The target was a helix-hairpin-helix DNA-binding motif class 1 domain-containing protein.

Target sequence: MARQELATLREQLLAVKGIGPETADSILLYALQKPVFVVDTYTKRILSRHGLIKAQADYTLLQGIFMHNLKKDVPLFKEYHALLVKLGKDFCRKQNPKCEICPLWSIKNV

Starting nanobody, numbered sequentially along the chain: QVQLQESGGGLVQAGGSLRLSCAASGSISGIVATGWYRQAPGKQRELLASINLGIFPKYADSVKDRFTISRDNAKNTVYLQINSLKPEDTAVYYCNSREYLGGGYFEDYWGQGTQVTVSS

Co-folded model of the target and the binder:
Amino acid sequence: MARQELATLREQLLAVKGIGPETADSILLYALQKPVFVVDTYTKRILSRHGLIKAQADYTLLQGIFMHNLKKDVPLFKEYHALLVKLGKDFCRKQNPKCEICPLWSIKNV
Amino acid sequence: QVQLQESGGGLVQAGGSLRLSCAASGSISGIVATGWYRQAPGKQRELLASINLGIFPKYADSVKDRFTISRDNAKNTVYLQINSLKPEDTAVYYCNSREYLGGGYFEDYWGQGTQVTVSS
């Protein structure tokens, strides 16, 4: 029931010209409080640079990685999305990345 | 603030296995990685494995064939399965969780450690 409502809402949002999956899922998560994970440019860049995904991985695949491995929970999805944005802005920047001090991939072999 | 408690260490014969547990309590908001380290007497603490973003395991090259990290979301517990143990694996094993606070700040939270002793 709730899954059918979510899929219907998402389809309606995607039908609006200029609204892609990221924007639709942001509206669903933040405005409509639906448990859908938002994949953005920061998430793609972080995962790609760490070799955790292939460079050509599509939005649905990336979203599925998080939604399969995390509890489907609106507050949790908001927290994870915000964390990935912070990491992308502060460390995994498009230009001049700060990889050596990044809390995520400063883990090294000894 | 998060508190970590390791368990599952002990004395084991060479070739044996142990499963170490790291139970987390308190707030886990902002945790970017939880990992396992070890420290043998007179040696520096070394990273063995981490589970990044609660999803993506990473391993030190020295242990990737023998150690497995996993997470139980329901229990807020991270496990390290350590197989084919050798006497050189003898150490205190520590759990660490790393939190990103924003603004370039992060913190590391450590457990008290659990002893693993491998007899030949």

All structures and effects described here were predicted by computer, and none was checked by experiment.

## Variant 1: L53K + K58T

Both changes fell in the binder's CDR2 loop. Leu53 lay against target Leu84 and Leu104 and hydrogen-bonded through its backbone to target Tyr80, while Lys58 only grazed target His50 and Leu52. The modelled interaction became much weaker, so the starting sequence remained the working design. The variant could not be placed reliably on the target. Putting a charge among leucines was a plausible cause, although the two changes were not separated.

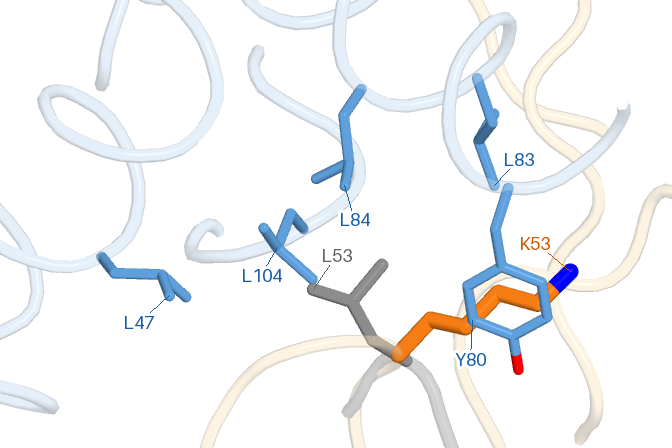
L53K laid onto the earlier pose, with the old side chain gray, the new one orange, and target residues including Tyr80, Leu84 and Leu104 blue. In every panel, a dashed line is a polar contact in that particular model; the text follows the consensus of the predictions, so the two can differ.

## Variant 2: S29Y

Ser29, in CDR1, made only glancing contact with target Glu79. Tyrosine left the modelled interaction essentially unchanged and was not kept. Its ring reached target Pro75, Leu76 and Glu79, and binder Tyr37 met target Val110, but these extra contacts brought no evident benefit.

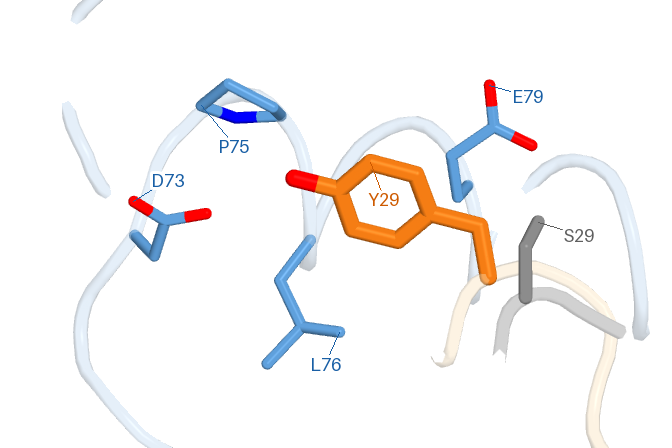
S29Y beside target Asp73, Pro75, Leu76 and Glu79.

## Variant 3: G103A

This change added a methyl group to Gly103, a CDR3 residue that brushed target Asp90. The modelled interaction held steady, and glycine was retained. Alanine touched Asp90 just as lightly, suggesting that the methyl had room but nothing to fill.

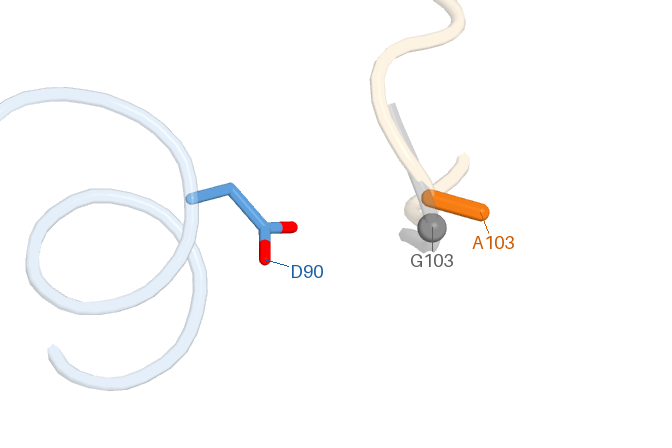
G103A near target Asp90.

## Variant 4: I55K

Ile55 of CDR2 rested against target Phe66, Asn69 and Leu70. With lysine there, the modelled interaction weakened, and the change was dropped. The binder adopted a different pose, in which Lys55 had no consistent partner. A charged side chain probably could not replace isoleucine on this largely nonpolar patch.

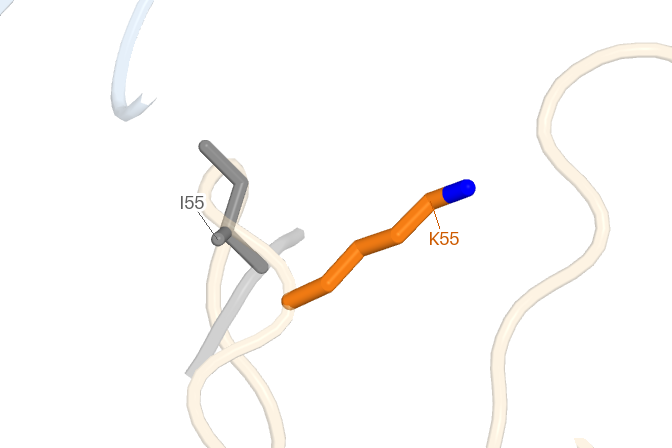
I55K, with the old binder laid onto the new pose and no target residue near enough to draw.

## Variant 5: S29T

Binder Ser29, at the fringe of target Glu79, was replaced with threonine. There was no appreciable change in the modelled interaction, so serine stayed. Thr29 sat more fully against Glu79, but, as with tyrosine, added contact here seemed to matter little.

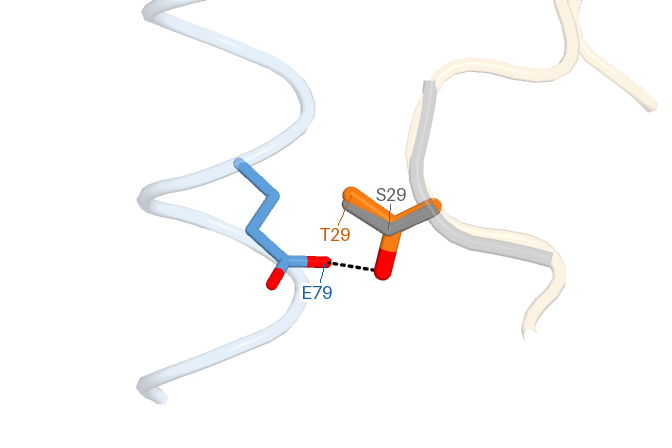
S29T next to target Glu79.

## Variant 6: N52F

Asn52 of CDR2 touched target Leu104 and hydrogen-bonded to its backbone. Phenylalanine made the modelled interaction stronger, and N52F entered the working design.

The pose shifted, and the ring settled among target Ile46, Leu47, Leu84, Leu87 and Leu104. Binder Gly30 gained a backbone hydrogen bond to target Glu79, and framework residues Tyr37 and Leu47 met target Ile107 and Trp105, respectively. Binder Leu53 lost its bond to target Tyr80 and its contact with Leu104. The longer side chain's reach, together with the new contacts elsewhere, probably outweighed the losses.

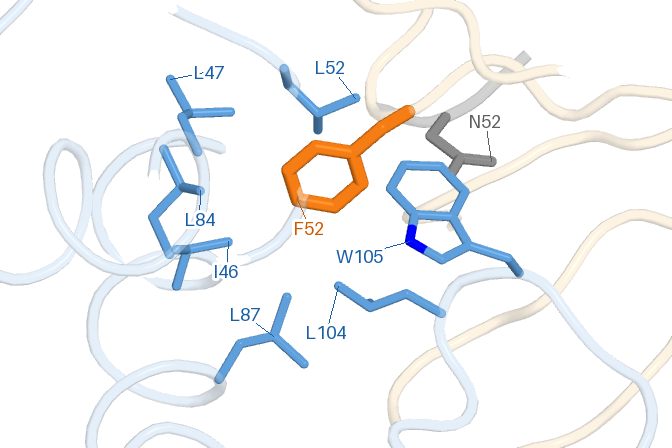
N52F among target Ile46, Leu47, Leu84, Leu87 and Leu104.

## Variant 7: I28T

Ile28 in CDR1 had no lasting contact with the target. The modelled interaction was about as strong with threonine, and the working design stayed as it was. Thr28 merely skimmed target Glu79, consistent with a peripheral position.

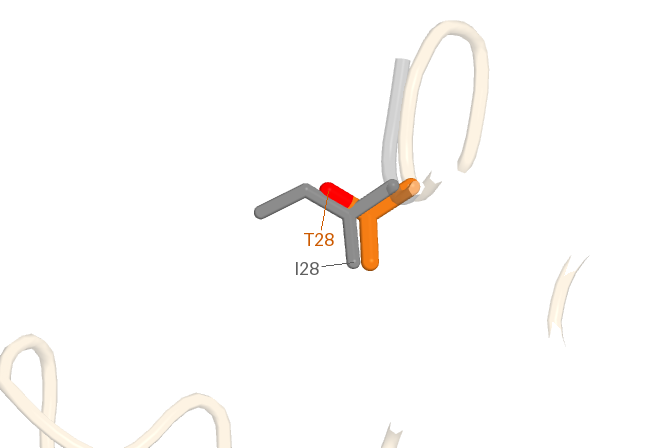
I28T, with no target residue close enough to be shown.

## Variant 8: L101R + F106R

Two arginines were introduced into CDR3. Leu101 had no regular partner, whereas Phe106 lay against target Leu87, Phe91 and Pro103. The modelled interaction grew stronger, and both changes joined N52F in the working design.

Arg106 kept the Pro103 contact and hydrogen-bonded to the backbone of target Ile101, while binder Arg101 only brushed target Lys86. Binder Tyr100 gained contact with target Pro103, although binder Asn73 and Arg98 lost hydrogen bonds. Arginine's ability to reach an exposed backbone carbonyl may have helped, but neither change was tested alone.

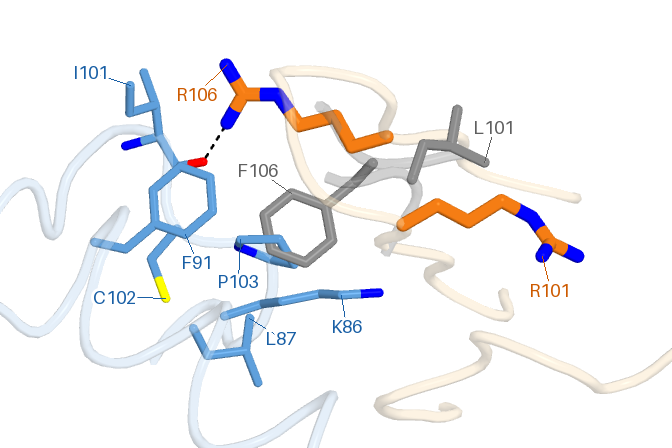
L101R + F106R with target Lys86, Leu87, Phe91, Ile101, Cys102 and Pro103.

## Variant 9: F56Y

Phe56 of CDR2 nestled among target Leu47, Leu52, Ile65 and Phe66. Adding a hydroxyl to its ring weakened the modelled interaction, so phenylalanine was retained. Of those partners, Tyr56 kept only Leu52. The pose shifted, and binder Phe52 came away from target Ile46, Leu47 and Leu84. The nonpolar pocket probably offered the hydroxyl neither space nor a hydrogen-bonding partner.

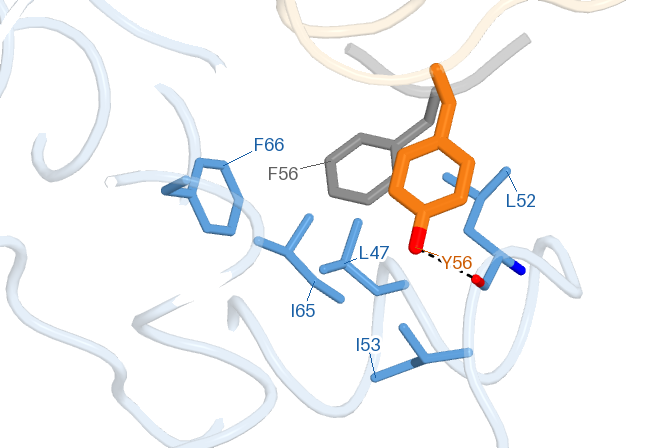
F56Y with target Leu47, Leu52, Ile53, Ile65 and Phe66.

## Variant 10: F52Q + E99R

Binder Phe52 contacted target Ile46, Leu47, Leu84, Leu87 and Leu104, while Glu99 in CDR3 had no steady partner on the target. Replacing them strengthened the modelled interaction. The working design now carried Gln52, Arg99, Arg101 and Arg106.

Gln52 lay against target Leu104 and Trp105 and hydrogen-bonded to the Trp105 backbone. Binder Ser50 gained a bond to the backbone of target Val110, and binder Leu53 recovered its bond to target Tyr80, while binder Arg71 lost one to that residue. Glutamine may have combined useful reach with a well-placed amide. Arg99 made no persistent contact, yet the charge reversal could have acted indirectly, so the gain belonged to the pair.

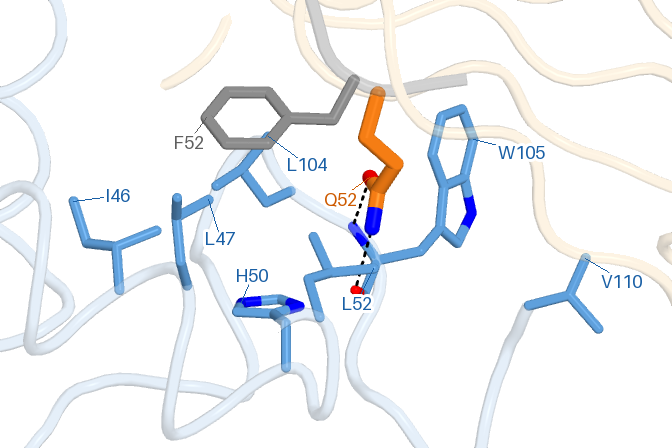
F52Q with target residues including Ile46, Leu47, Leu104, Trp105 and Val110.

## Variant 11: G35I + K58L

Gly35 in CDR1 lightly touched target Trp105, and Lys58 in CDR2 leaned on target Val110. The modelled interaction got weaker, and neither change was kept. Leu58 reached target Leu52 and Trp105, but Ile35 found no stable contact, and binder Ala33 and Tyr37 both lost their hold on Trp105. Either change might have disturbed the fit around this tryptophan.

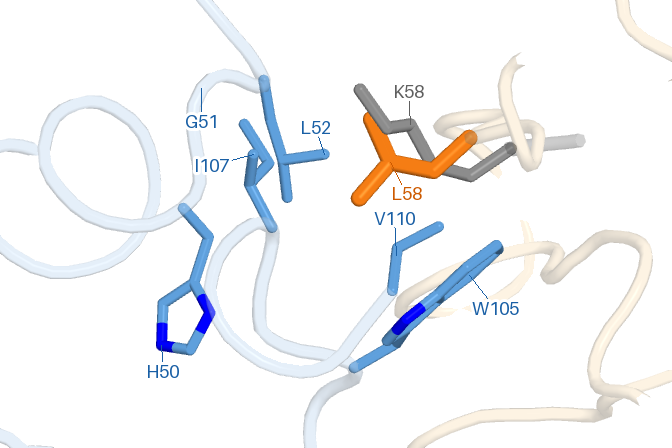
K58L with target residues including Leu52, Trp105 and Val110.

## Variant 12: Q52H

Histidine replaced binder Gln52, which touched target Leu104 and Trp105 and bonded to the latter's backbone. The result was a weaker modelled interaction, so glutamine stayed. His52 touched both residues without making the hydrogen bond, and binder Ser50 and Lys58 lost their links to target Val110. The rigid ring probably could not position a polar group as the flexible amide had.

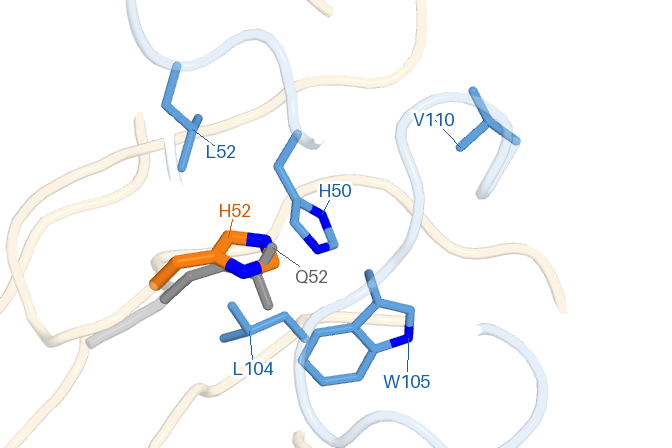
Q52H near target His50, Leu52, Leu104, Trp105 and Val110.

## Variant 13: L53S + R101D

Binder Leu53 contacted target Leu84 and Leu104, with its backbone bonded to Tyr80, while binder Arg101 grazed target Lys86. The modelled interaction weakened sharply, and the pair was discarded. No dependable pose emerged, so contacts could not be compared. Both variants lacking Leu53 had now behaved this way, suggesting a need for its hydrophobic side chain, although each carried a second change.

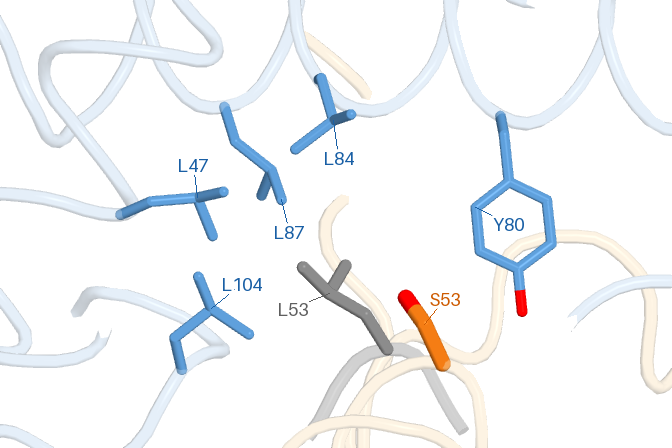
L53S laid onto the earlier pose, with target Leu47, Tyr80, Leu84, Leu87 and Leu104.

## Variant 14: Y100W + R106K

In CDR3, Tyr100 lay against target Lys86, Leu87, Asp90, Phe91 and Pro103 and hydrogen-bonded to Asp90. Binder Arg106 touched Pro103 and by now bonded to the backbone of target Cys102. Together the changes made the modelled interaction much weaker, and neither was adopted.

Trp100 kept most of the packing and added target Leu83, and Lys106 still touched Pro103, but both hydrogen bonds disappeared. Framework contacts with target Trp105 and Val110 also suffered. Preserving aromatic character and charge was apparently insufficient without the original bonding geometry.

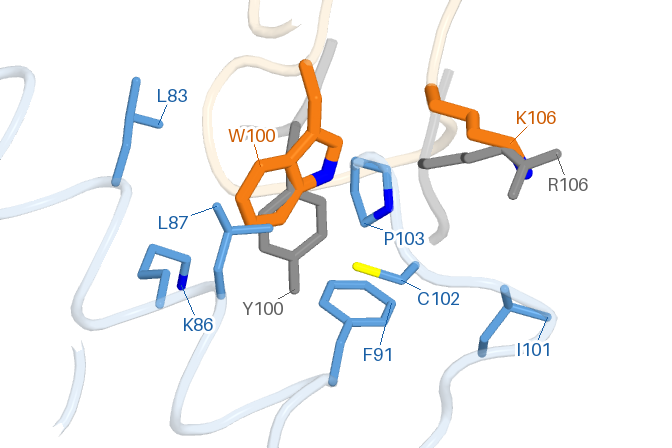
Y100W + R106K with target residues including Leu83, Leu87, Phe91, Cys102 and Pro103.

## Variant 15: Y100H

Here binder Tyr100, which spanned from target Pro103 to the helix bearing Asp90, was changed alone. Histidine weakened the modelled interaction and was not retained. It still bonded to Asp90 but no longer packed against that residue or Pro103, and binder Arg98 lost its bonds to the backbone of target Cys102 and Pro103. The site seemed to need tyrosine's larger ring as well as a hydrogen bond.

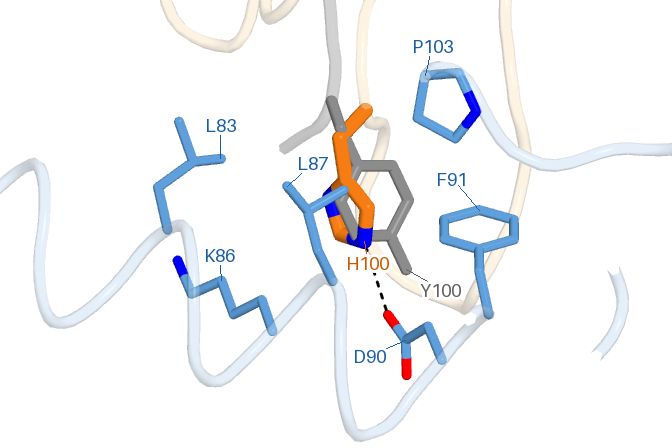
Y100H beside target Lys86, Leu87, Asp90, Phe91 and Pro103.

## Variant 16: G102F + G103H

These adjacent CDR3 glycines each made faint contact with target Asp90. With both replaced, the modelled interaction was far weaker, and the glycines stayed. Phe102 met target Lys86, while binder His103 had no settled partner. The contacts did not explain so large an effect; perhaps the loop needed backbone angles that glycine adopts most easily.

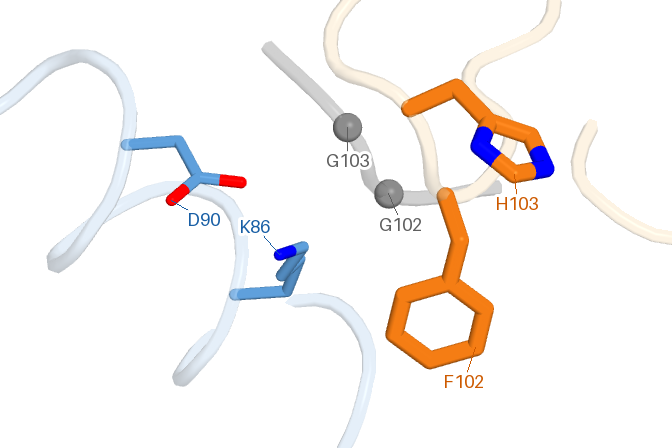
G102F + G103H near target Lys86 and Asp90.

## Variant 17: G104D

Gly104 of CDR3 skirted target Asp90, Phe91 and Ile101. Aspartate gave a weaker modelled interaction and was set aside. It formed a salt bridge with target Lys98 but also approached the negatively charged Asp90, against which binder Tyr100 no longer packed. Repulsion, possibly with reduced loop flexibility, likely cost more than the salt bridge returned.

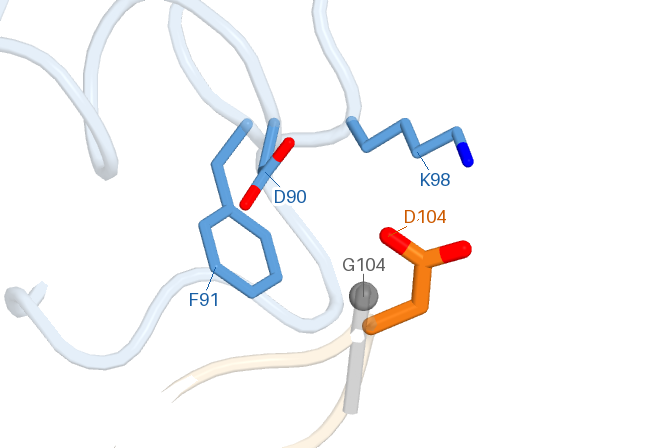
G104D with target Asp90, Phe91 and Lys98.

## Variant 18: I55A + Y100L

Binder Ile55 covered target Phe66, Asn69 and Leu70, while binder Tyr100 bonded to target Asp90 and lay against the surrounding residues. The modelled interaction became much weaker, leaving the working design unchanged. Ala55 reached only Asn69. Leu100 kept most of tyrosine's packing but could not bond to Asp90, and binder Leu53 lost its bond to target Tyr80. Losses at both sites probably contributed, in unknown proportions.

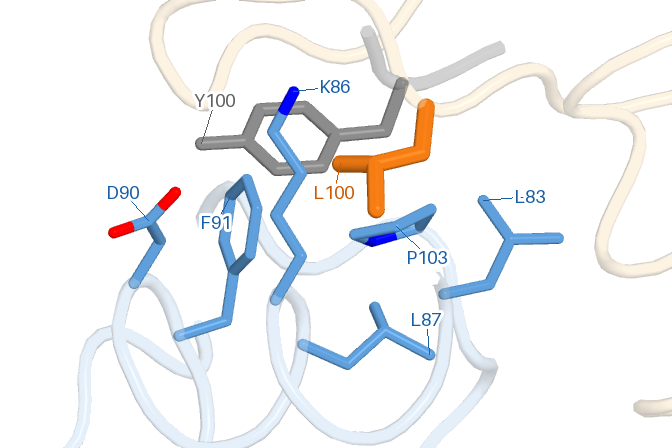
Y100L with target Leu83, Lys86, Leu87, Asp90, Phe91 and Pro103.

## The final design and its lessons

The best design was variant 10, which differed from the start by N52Q + E99R + L101R + F106R. Its modelled interaction was much stronger than the starting one, and its interface was predicted with confidence.

Final sequence: QVQLQESGGGLVQAGGSLRLSCAASGSISGIVATGWYRQAPGKQRELLASIQLGIFPKYADSVKDRFTISRDNAKNTVYLQINSLKPEDTAVYYCNSRRYRGGGYREDYWGQGTQVTVSS

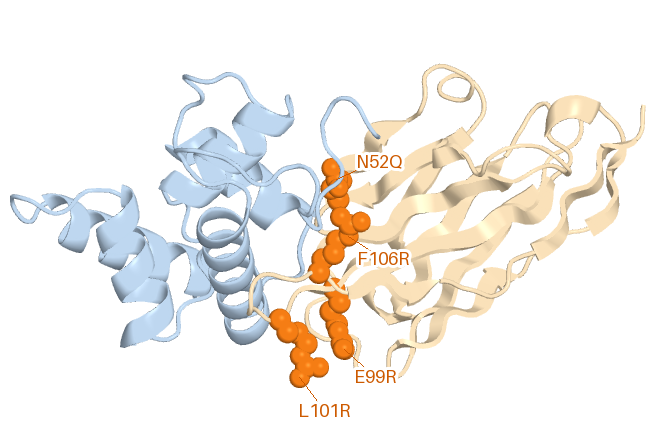
The whole final complex, with the target pale blue, the binder pale orange and the side chains that differ from the start as orange spheres.

The predictions favored a binder with hydrophobic anchors in CDR2: Leu53 against target Leu84 and Leu104, Ile55 against target Phe66 and Leu70, and Phe56 in the pocket around target Leu47 and Ile65. At binder position 52, glutamine, introduced alongside Arg99, did best, bonding to the backbone of target Trp105 while binder Ala33, Tyr37, Leu47 and Ser50 surrounded that residue.

In CDR3, they favored tyrosine at position 100, which combined broad packing with a bond to target Asp90, and arginines at 98 and 106, which bonded to the target backbone around Cys102. The changes tried at binder positions 28 and 29 made little difference, as did alanine at 103.

The predictions argued against polar, charged or smaller replacements for the CDR2 anchors, against disturbing the fit around target Trp105, and against paired bulky residues at binder positions 102 and 103 or a negative charge near target Asp90.